Side-chain changes in a minibinder against endoribonuclease L-PSP

A protein surface that mixes carboxylates, exposed backbone and hydrocarbon poses a chemical problem: a binder must cover the nonpolar groups without leaving the polar ones stripped of water and unpaired. This site on endoribonuclease L-PSP from Rhodobacterales is such a surface, with an acidic loop beside a helix. All structures and outcomes here are computed, and none comes from an experiment.

Target sequence: MTKPRAITPAGMEGYVDDWHMSPGLMVGDFLFLTGMTGAGPDGIVDPDPETQIRLAFQRADAVLQEAGLSFAHVVEMTSYHVGIASHIDAFRAIRSEYVAAPHPAWTAIEVAGFVTPGTVCELRIVAHRTPV

Starting binder, 83 residues: SDPNIMTYRVRLEGRDYTVKVRRADYLYVYLITPQKLYAARAKIDAETGEILKFSLHPRVAGGLDAEDVRRLLKEAARRFLAR

At the start, binder Arg22, Tyr28, Tyr30, Arg41, Lys43 and Lys53 project from strands toward the target loop running from Asp42 to Asp48. Binder loop residues Leu37, Tyr38 and Arg59 meet the adjoining target helix. Each trial mutates the parent sequence, meaning the best binder so far, and is compared with it.

In trial 1, the predicted affinity of the Leu37→Pro + Lys53→Thr + Phe54→Tyr variant declines sharply. In the parent, binder Leu37 rests on target Gln58, binder Lys53 lies against target Gly43 and Ile44, and binder Phe54 only grazes the target. The variant cannot be placed reliably, so its contacts are unknown. Proline may distort the binder loop and threonine may lack the reach of lysine, but the effects cannot be separated.

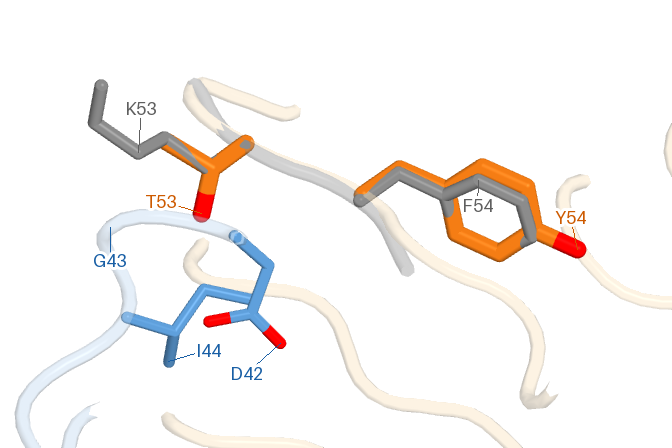
Lys53→Thr + Phe54→Tyr is overlaid on the parent pose, with old side chains in gray, new ones in orange, and target Asp42, Gly43 and Ile44 in blue. These views use one predicted model apiece and draw its polar contacts as dashes; the description keeps to bonds found in a majority of the models.

Trial 2 models Arg59→Tyr, which appears to leave binding essentially unaffected. The arginine forms a salt bridge with target Glu66. Tyrosine hydrogen-bonds to that glutamate instead, and also leans on target Ala10 and bonds to its backbone. These contacts plausibly offset the lost charge pair, and the parent sequence is retained.

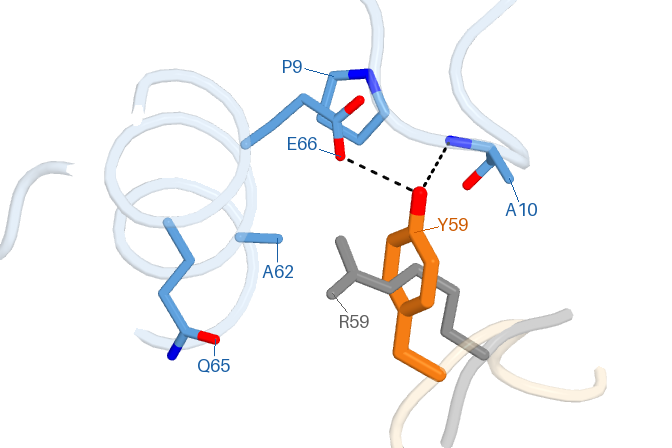
Arg59→Tyr is shown with target Ala10, Ala62, Gln65 and Glu66.

According to the prediction for trial 3, Arg22→Leu + Lys43→Met + Phe54→Met makes the binder much worse at holding the target. In the parent, binder Arg22 pairs with target Asp46 and touches target Asp48, while binder Lys43 lies on target Ile44. No dependable arrangement emerges for the variant. Removing positive charge beside an acidic loop is a reasonable explanation, although no single mutation can be blamed.

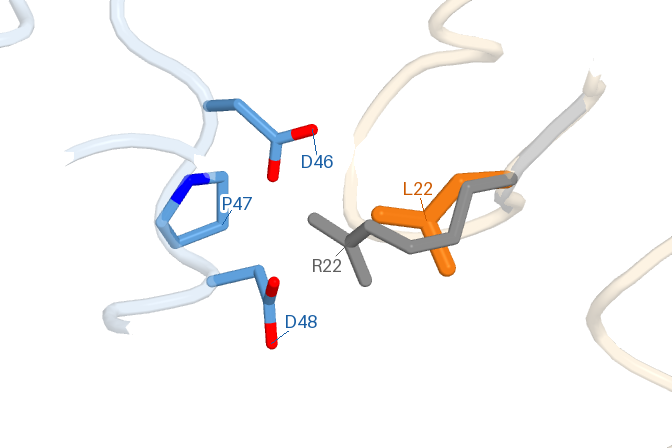
Arg22→Leu is overlaid on the parent pose beside target Asp46, Pro47 and Asp48.

Assuming the binder acquires Tyr28→Ile, as in trial 4, the complex is expected to be far less stable. This tyrosine, on the third strand, spreads across target Ile44, Val45, Asp46 and Pro47 and hydrogen-bonds to the valine backbone. The variant's position on the target is uncertain. Isoleucine is shorter and has no hydroxyl, so it probably cannot span the same stretch of loop.

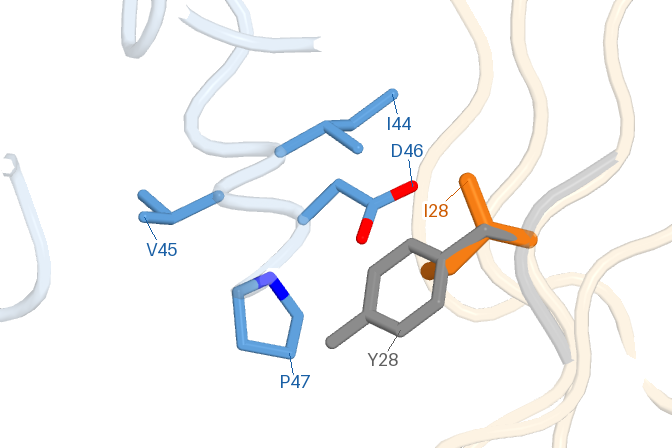
Tyr28→Ile is overlaid on the parent pose beside target Ile44 through Pro47.

Trial 5 checks Arg41→Tyr, and predicted affinity is down by a wide margin. From the fourth strand, the arginine forms a salt bridge with target Asp42, bonds to the backbone of target Ile44 and contacts target Leu55, although it also sits near the like charge of target Arg59. The variant yields no trustworthy binding geometry. A rigid aromatic ring may fit poorly in a space that a flexible chain can follow.

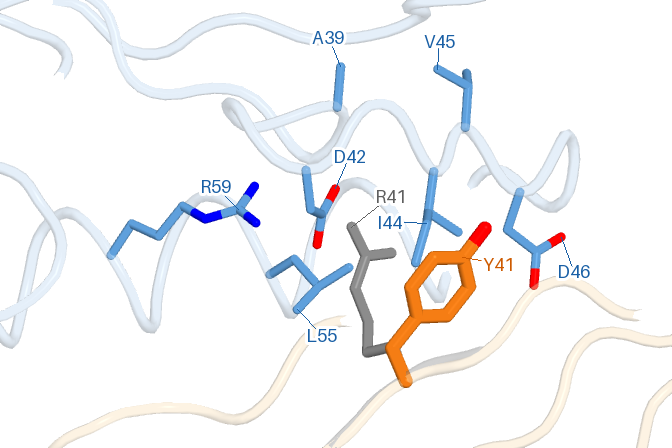
Arg41→Tyr is overlaid on the parent pose among target Asp42, Ile44, Leu55 and Arg59.

With Tyr38→Phe + Ile44→Val + Ser55→Gly in trial 6, the modeled hold on the target tightens. Binder Tyr38 lies against target Arg54 and Leu55, whereas phenylalanine settles against target Thr51, Leu55 and Gln58, keeping the backbone hydrogen bond to that glutamine. Binder position 44 has no lasting target contact in either form, and glycine gives up most of the serine's contact with target Asp42. Elsewhere, binder Arg41 and Lys53 gain bonds to the backbones of target Gly38 and Gly43, respectively. A better seated ring may contribute, but no mutation is isolated. All three enter the parent sequence.

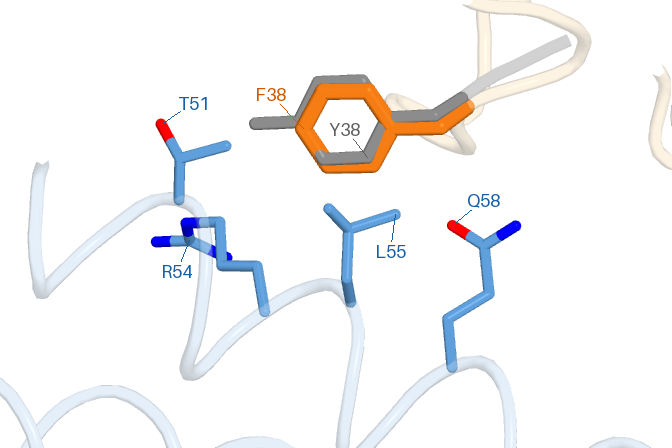
Tyr38→Phe is shown with target Thr51, Arg54, Leu55 and Gln58.

For the Phe38→Asn variant of trial 7, the computed affinity declines. Asparagine preserves the backbone hydrogen bond to target Gln58 but loses the ring's packing against target Thr51, Leu55 and Gln58. This suggests that the position needs nonpolar bulk against the helix in addition to its main-chain bond. The phenylalanine stays.

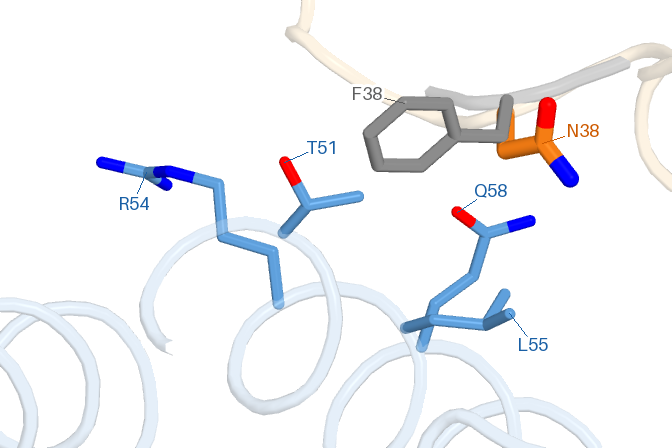
Phe38→Asn is shown with target Thr51, Arg54, Leu55 and Gln58.

What is modeled in trial 8 is Arg41→Phe + Leu56→Tyr + Asp68→Glu, and it appears to impair binding. In this parent, the arginine bonds to the backbones of target Gly38, Ala39 and Ile44 and pairs with target Asp42. Phenylalanine retains only nonpolar contact with target Ile44, and binder Lys53 loses its bond to target Gly43. Binder positions 56 and 68 make no sustained target contact, so position 41 is the likeliest cause, though not a proven one.

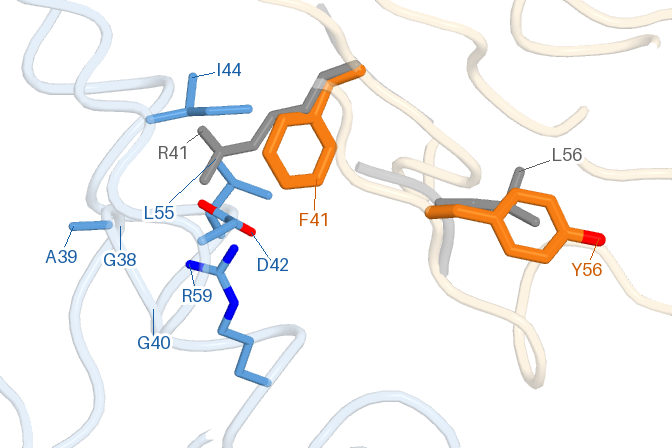
Arg41→Phe + Leu56→Tyr is shown with target Gly38, Ala39, Asp42, Ile44 and Leu55.

According to the prediction for trial 9, Arg41→Gln makes the binder far better at holding the target. Glutamine gives up the arginine's salt bridge and backbone bonds and nestles against target Pro41 and Leu55. Its neighbors adjust: binder His57 meets target Pro41, while target Asp42 gains contact with binder Lys53 and a hydrogen bond from the backbone of binder Phe54. Meanwhile, binder Tyr28 releases target Val45, and binder Ala24 leaves target Pro47. A neutral, flexible side chain probably relieves repulsion from target Arg59 and lets the target loop settle differently. The aromatic replacements also remove the charge, so shape seems to matter as well. Gln41 joins the parent sequence.

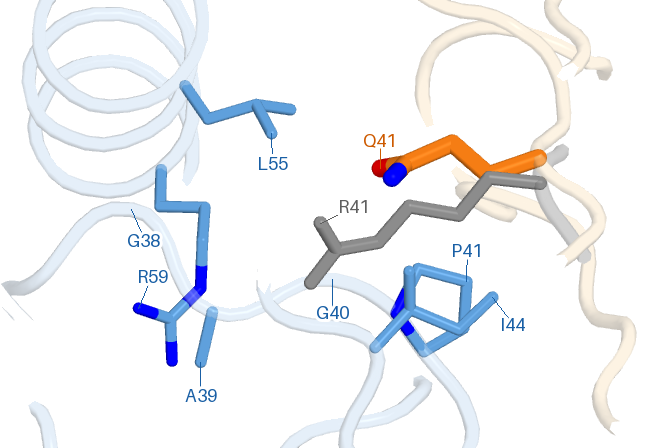
Arg41→Gln is shown with target Pro41, Ile44, Leu55 and Arg59.

If the binder acquires His57→Phe, as in trial 10, the complex is predicted to be about as stable as before. Histidine in this binder loop touches target Pro41, and phenylalanine extends the contact to target Gly40 and Leu55. However, binder Gln41 shifts from target Leu55 to target Ile44, and binder Phe54 loses its bond to target Asp42. Gains and losses may cancel, and the histidine is kept.

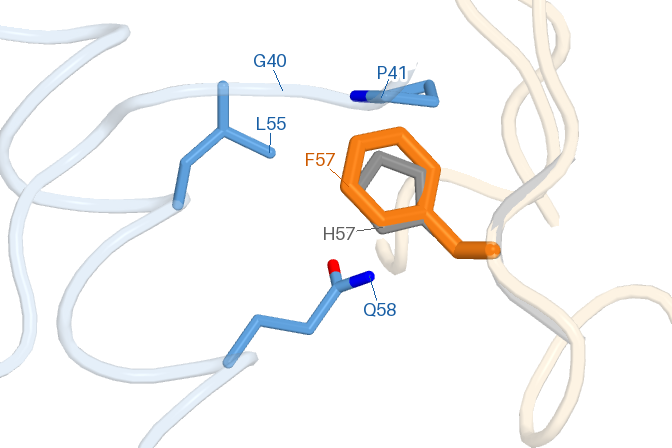
His57→Phe is shown with target Gly40, Pro41, Leu55 and Gln58.

Trial 11 checks Ala76→Gly, and computed affinity is essentially flat. The position lies in the binder's helix, where neither residue keeps contact with the target. Glycine generally destabilizes helices, but any such cost is not evident in the predicted binding. The mutation is not carried forward.

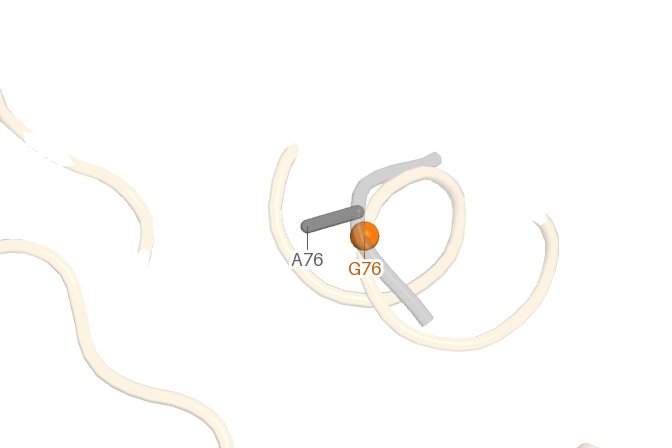
Ala76→Gly is shown with no target residue near enough to draw.

With Gly55→Ala + His57→Phe + Asp68→Glu in trial 12, the predicted hold on the target is about unchanged. Binder position 55 only brushes the target loop in either form, and position 68 stays out of the interface. The phenylalanine lies against target Leu55 and Arg59 in place of target Pro41. Binder Tyr28 and Ala24 recover their earlier loop contacts, while binder Gln41 loses its packing and binder Phe54 its backbone bond. This looks like another even exchange, and the parent sequence stands.

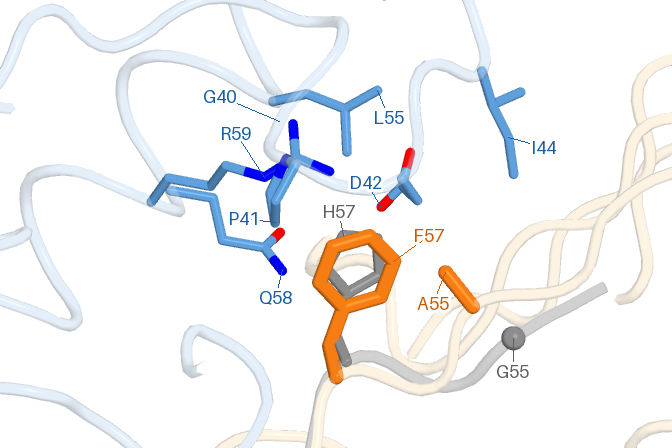
Gly55→Ala + His57→Phe is shown with target Pro41, Asp42, Ile44, Leu55 and Arg59.

For the Tyr30→Ser + Phe38→His + Ala42→Phe variant of trial 13, the modeled affinity declines steeply. Binder Tyr30 hydrogen-bonds to target Asp46 and rests on target Thr51, and serine does neither. Histidine keeps contact with target Leu55 and the backbone bond to target Gln58, but no longer packs against the latter. Binder position 42 only skims target Ile44 before and after. Binder Gln41 and Phe54 also lose their contacts, and a new salt bridge from binder Arg22 to target Asp48 evidently does not compensate. Loss of the tyrosine is a plausible contributor, but it is not tested alone.

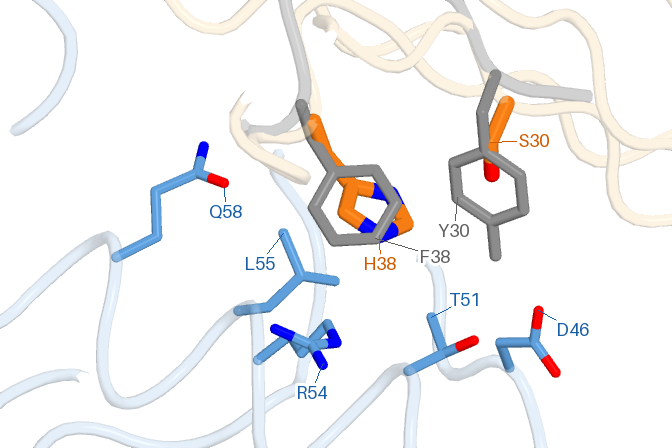
Tyr30→Ser + Phe38→His is shown with target Asp46, Thr51, Leu55 and Gln58.

Trial 14 models Tyr28→Ile in the current parent, where it appears to impair binding severely. Isoleucine still touches target Ile44 and Asp46 but misses target Pro47. Binder Arg22 moves toward that proline, binder Tyr30 slips off target Thr51, and binder Gln41 leaves target Pro41. Because the tyrosine in this parent already lacks its bond to target Val45, its value probably lies largely in the breadth and reach of the ring.

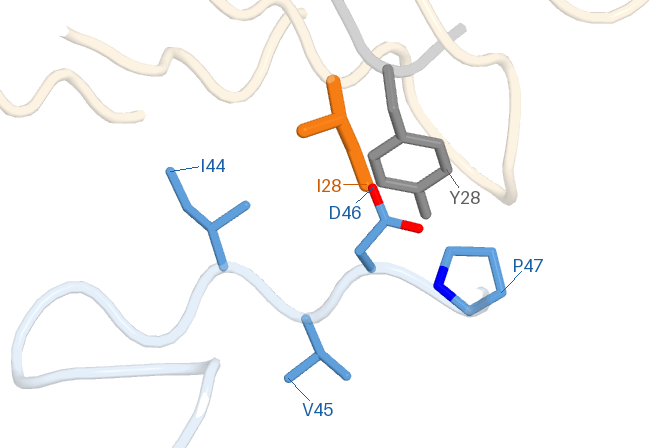
Tyr28→Ile is shown with target Ile44, Val45, Asp46 and Pro47.

The prediction for trial 15 is that Tyr28→Ile + Arg59→Gln + Val60→Leu makes the binder much worse at holding the target. Isoleucine again fails to reach target Pro47. Glutamine at binder position 59 touches target Ala62 and bonds to its backbone, but gives up the arginine's hydrogen bond to target Gln65 and salt bridge with target Glu66. Binder position 60 remains at the fringe of target Gln58. Tyr28→Ile alone produces a large predicted loss, so the other mutations cannot be judged here.

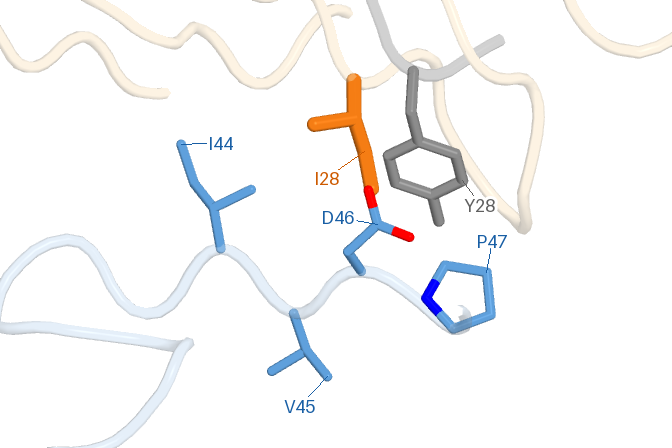
Tyr28→Ile is shown beside the target loop from Ile44 to Pro47.

Assuming the binder acquires Gln41→Tyr in trial 16, the complex is expected to be far less stable. Tyrosine lies on target Ile44 instead of target Pro41 and Leu55. Binder His57 loses target Pro41 and binder Phe54 loses its bond to target Asp42, although binder Tyr28 and Ala24 regain their earlier contacts. The result agrees with the other aromatic substitutions here and suggests that a ring cannot occupy the space as glutamine does.

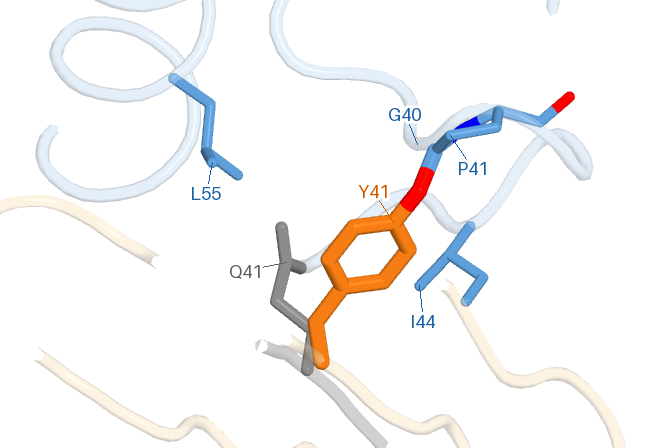
Gln41→Tyr is shown with target Gly40, Pro41, Ile44 and Leu55.

Trial 17 checks Ile51→Val, and predicted affinity stays roughly level. Neither side chain in this binder loop has a persistent contact with the target, so the slightly smaller residue presumably leaves the interface undisturbed. The parent sequence is kept.

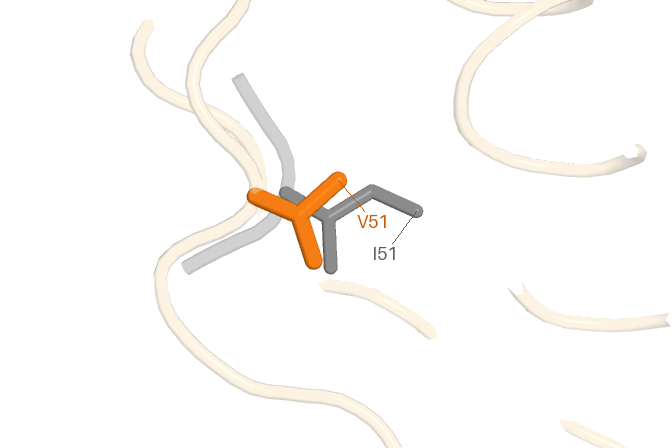
Ile51→Val is shown with no target residue within drawing range.

The best design is the one from trial 9, which carries Tyr38→Phe + Arg41→Gln + Ile44→Val + Ser55→Gly. It is predicted to bind far better than the starting binder, and its interface is modeled with confidence.

Final binder: SDPNIMTYRVRLEGRDYTVKVRRADYLYVYLITPQKLFAAQAKVDAETGEILKFGLHPRVAGGLDAEDVRRLLKEAARRFLAR

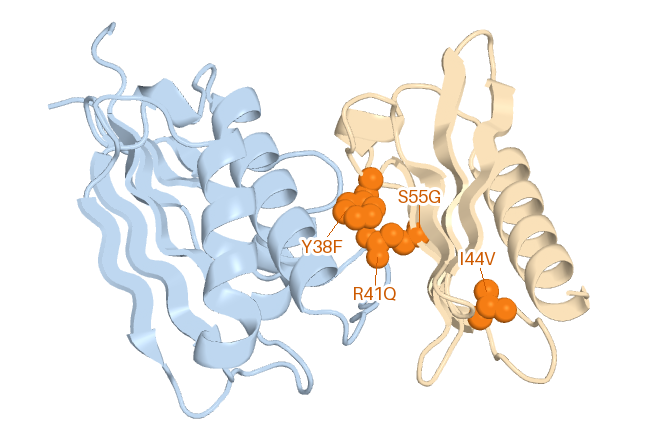
The whole final complex is shown with the target in pale blue, the binder in pale orange, and side chains that differ from the start as orange spheres.

For this target, the predictions favor aromatic side chains at particular places. Binder position 28 needs a broad ring such as tyrosine over target Ile44, Asp46 and Pro47, and binder position 38 suits a nonpolar ring against target Leu55 and Gln58. At binder position 41 they favor neutral, flexible glutamine against target Pro41 and Leu55, even over an arginine with richer polar contacts. Binder Arg22 and Tyr30 supply a positive charge and a hydroxyl to target Asp46, and binder Lys43 and Lys53 cover target Ile44, although the evidence for keeping these comes only from combined mutations.

Binder position 57 tolerates histidine or phenylalanine, and position 59 arginine or tyrosine, while single mutations away from the interface bring no predicted gain. The changes to avoid are a short branched residue at binder position 28, a small polar one at 38, and an aromatic ring at 41, where a positive charge beside target Arg59 also appears to be a liability.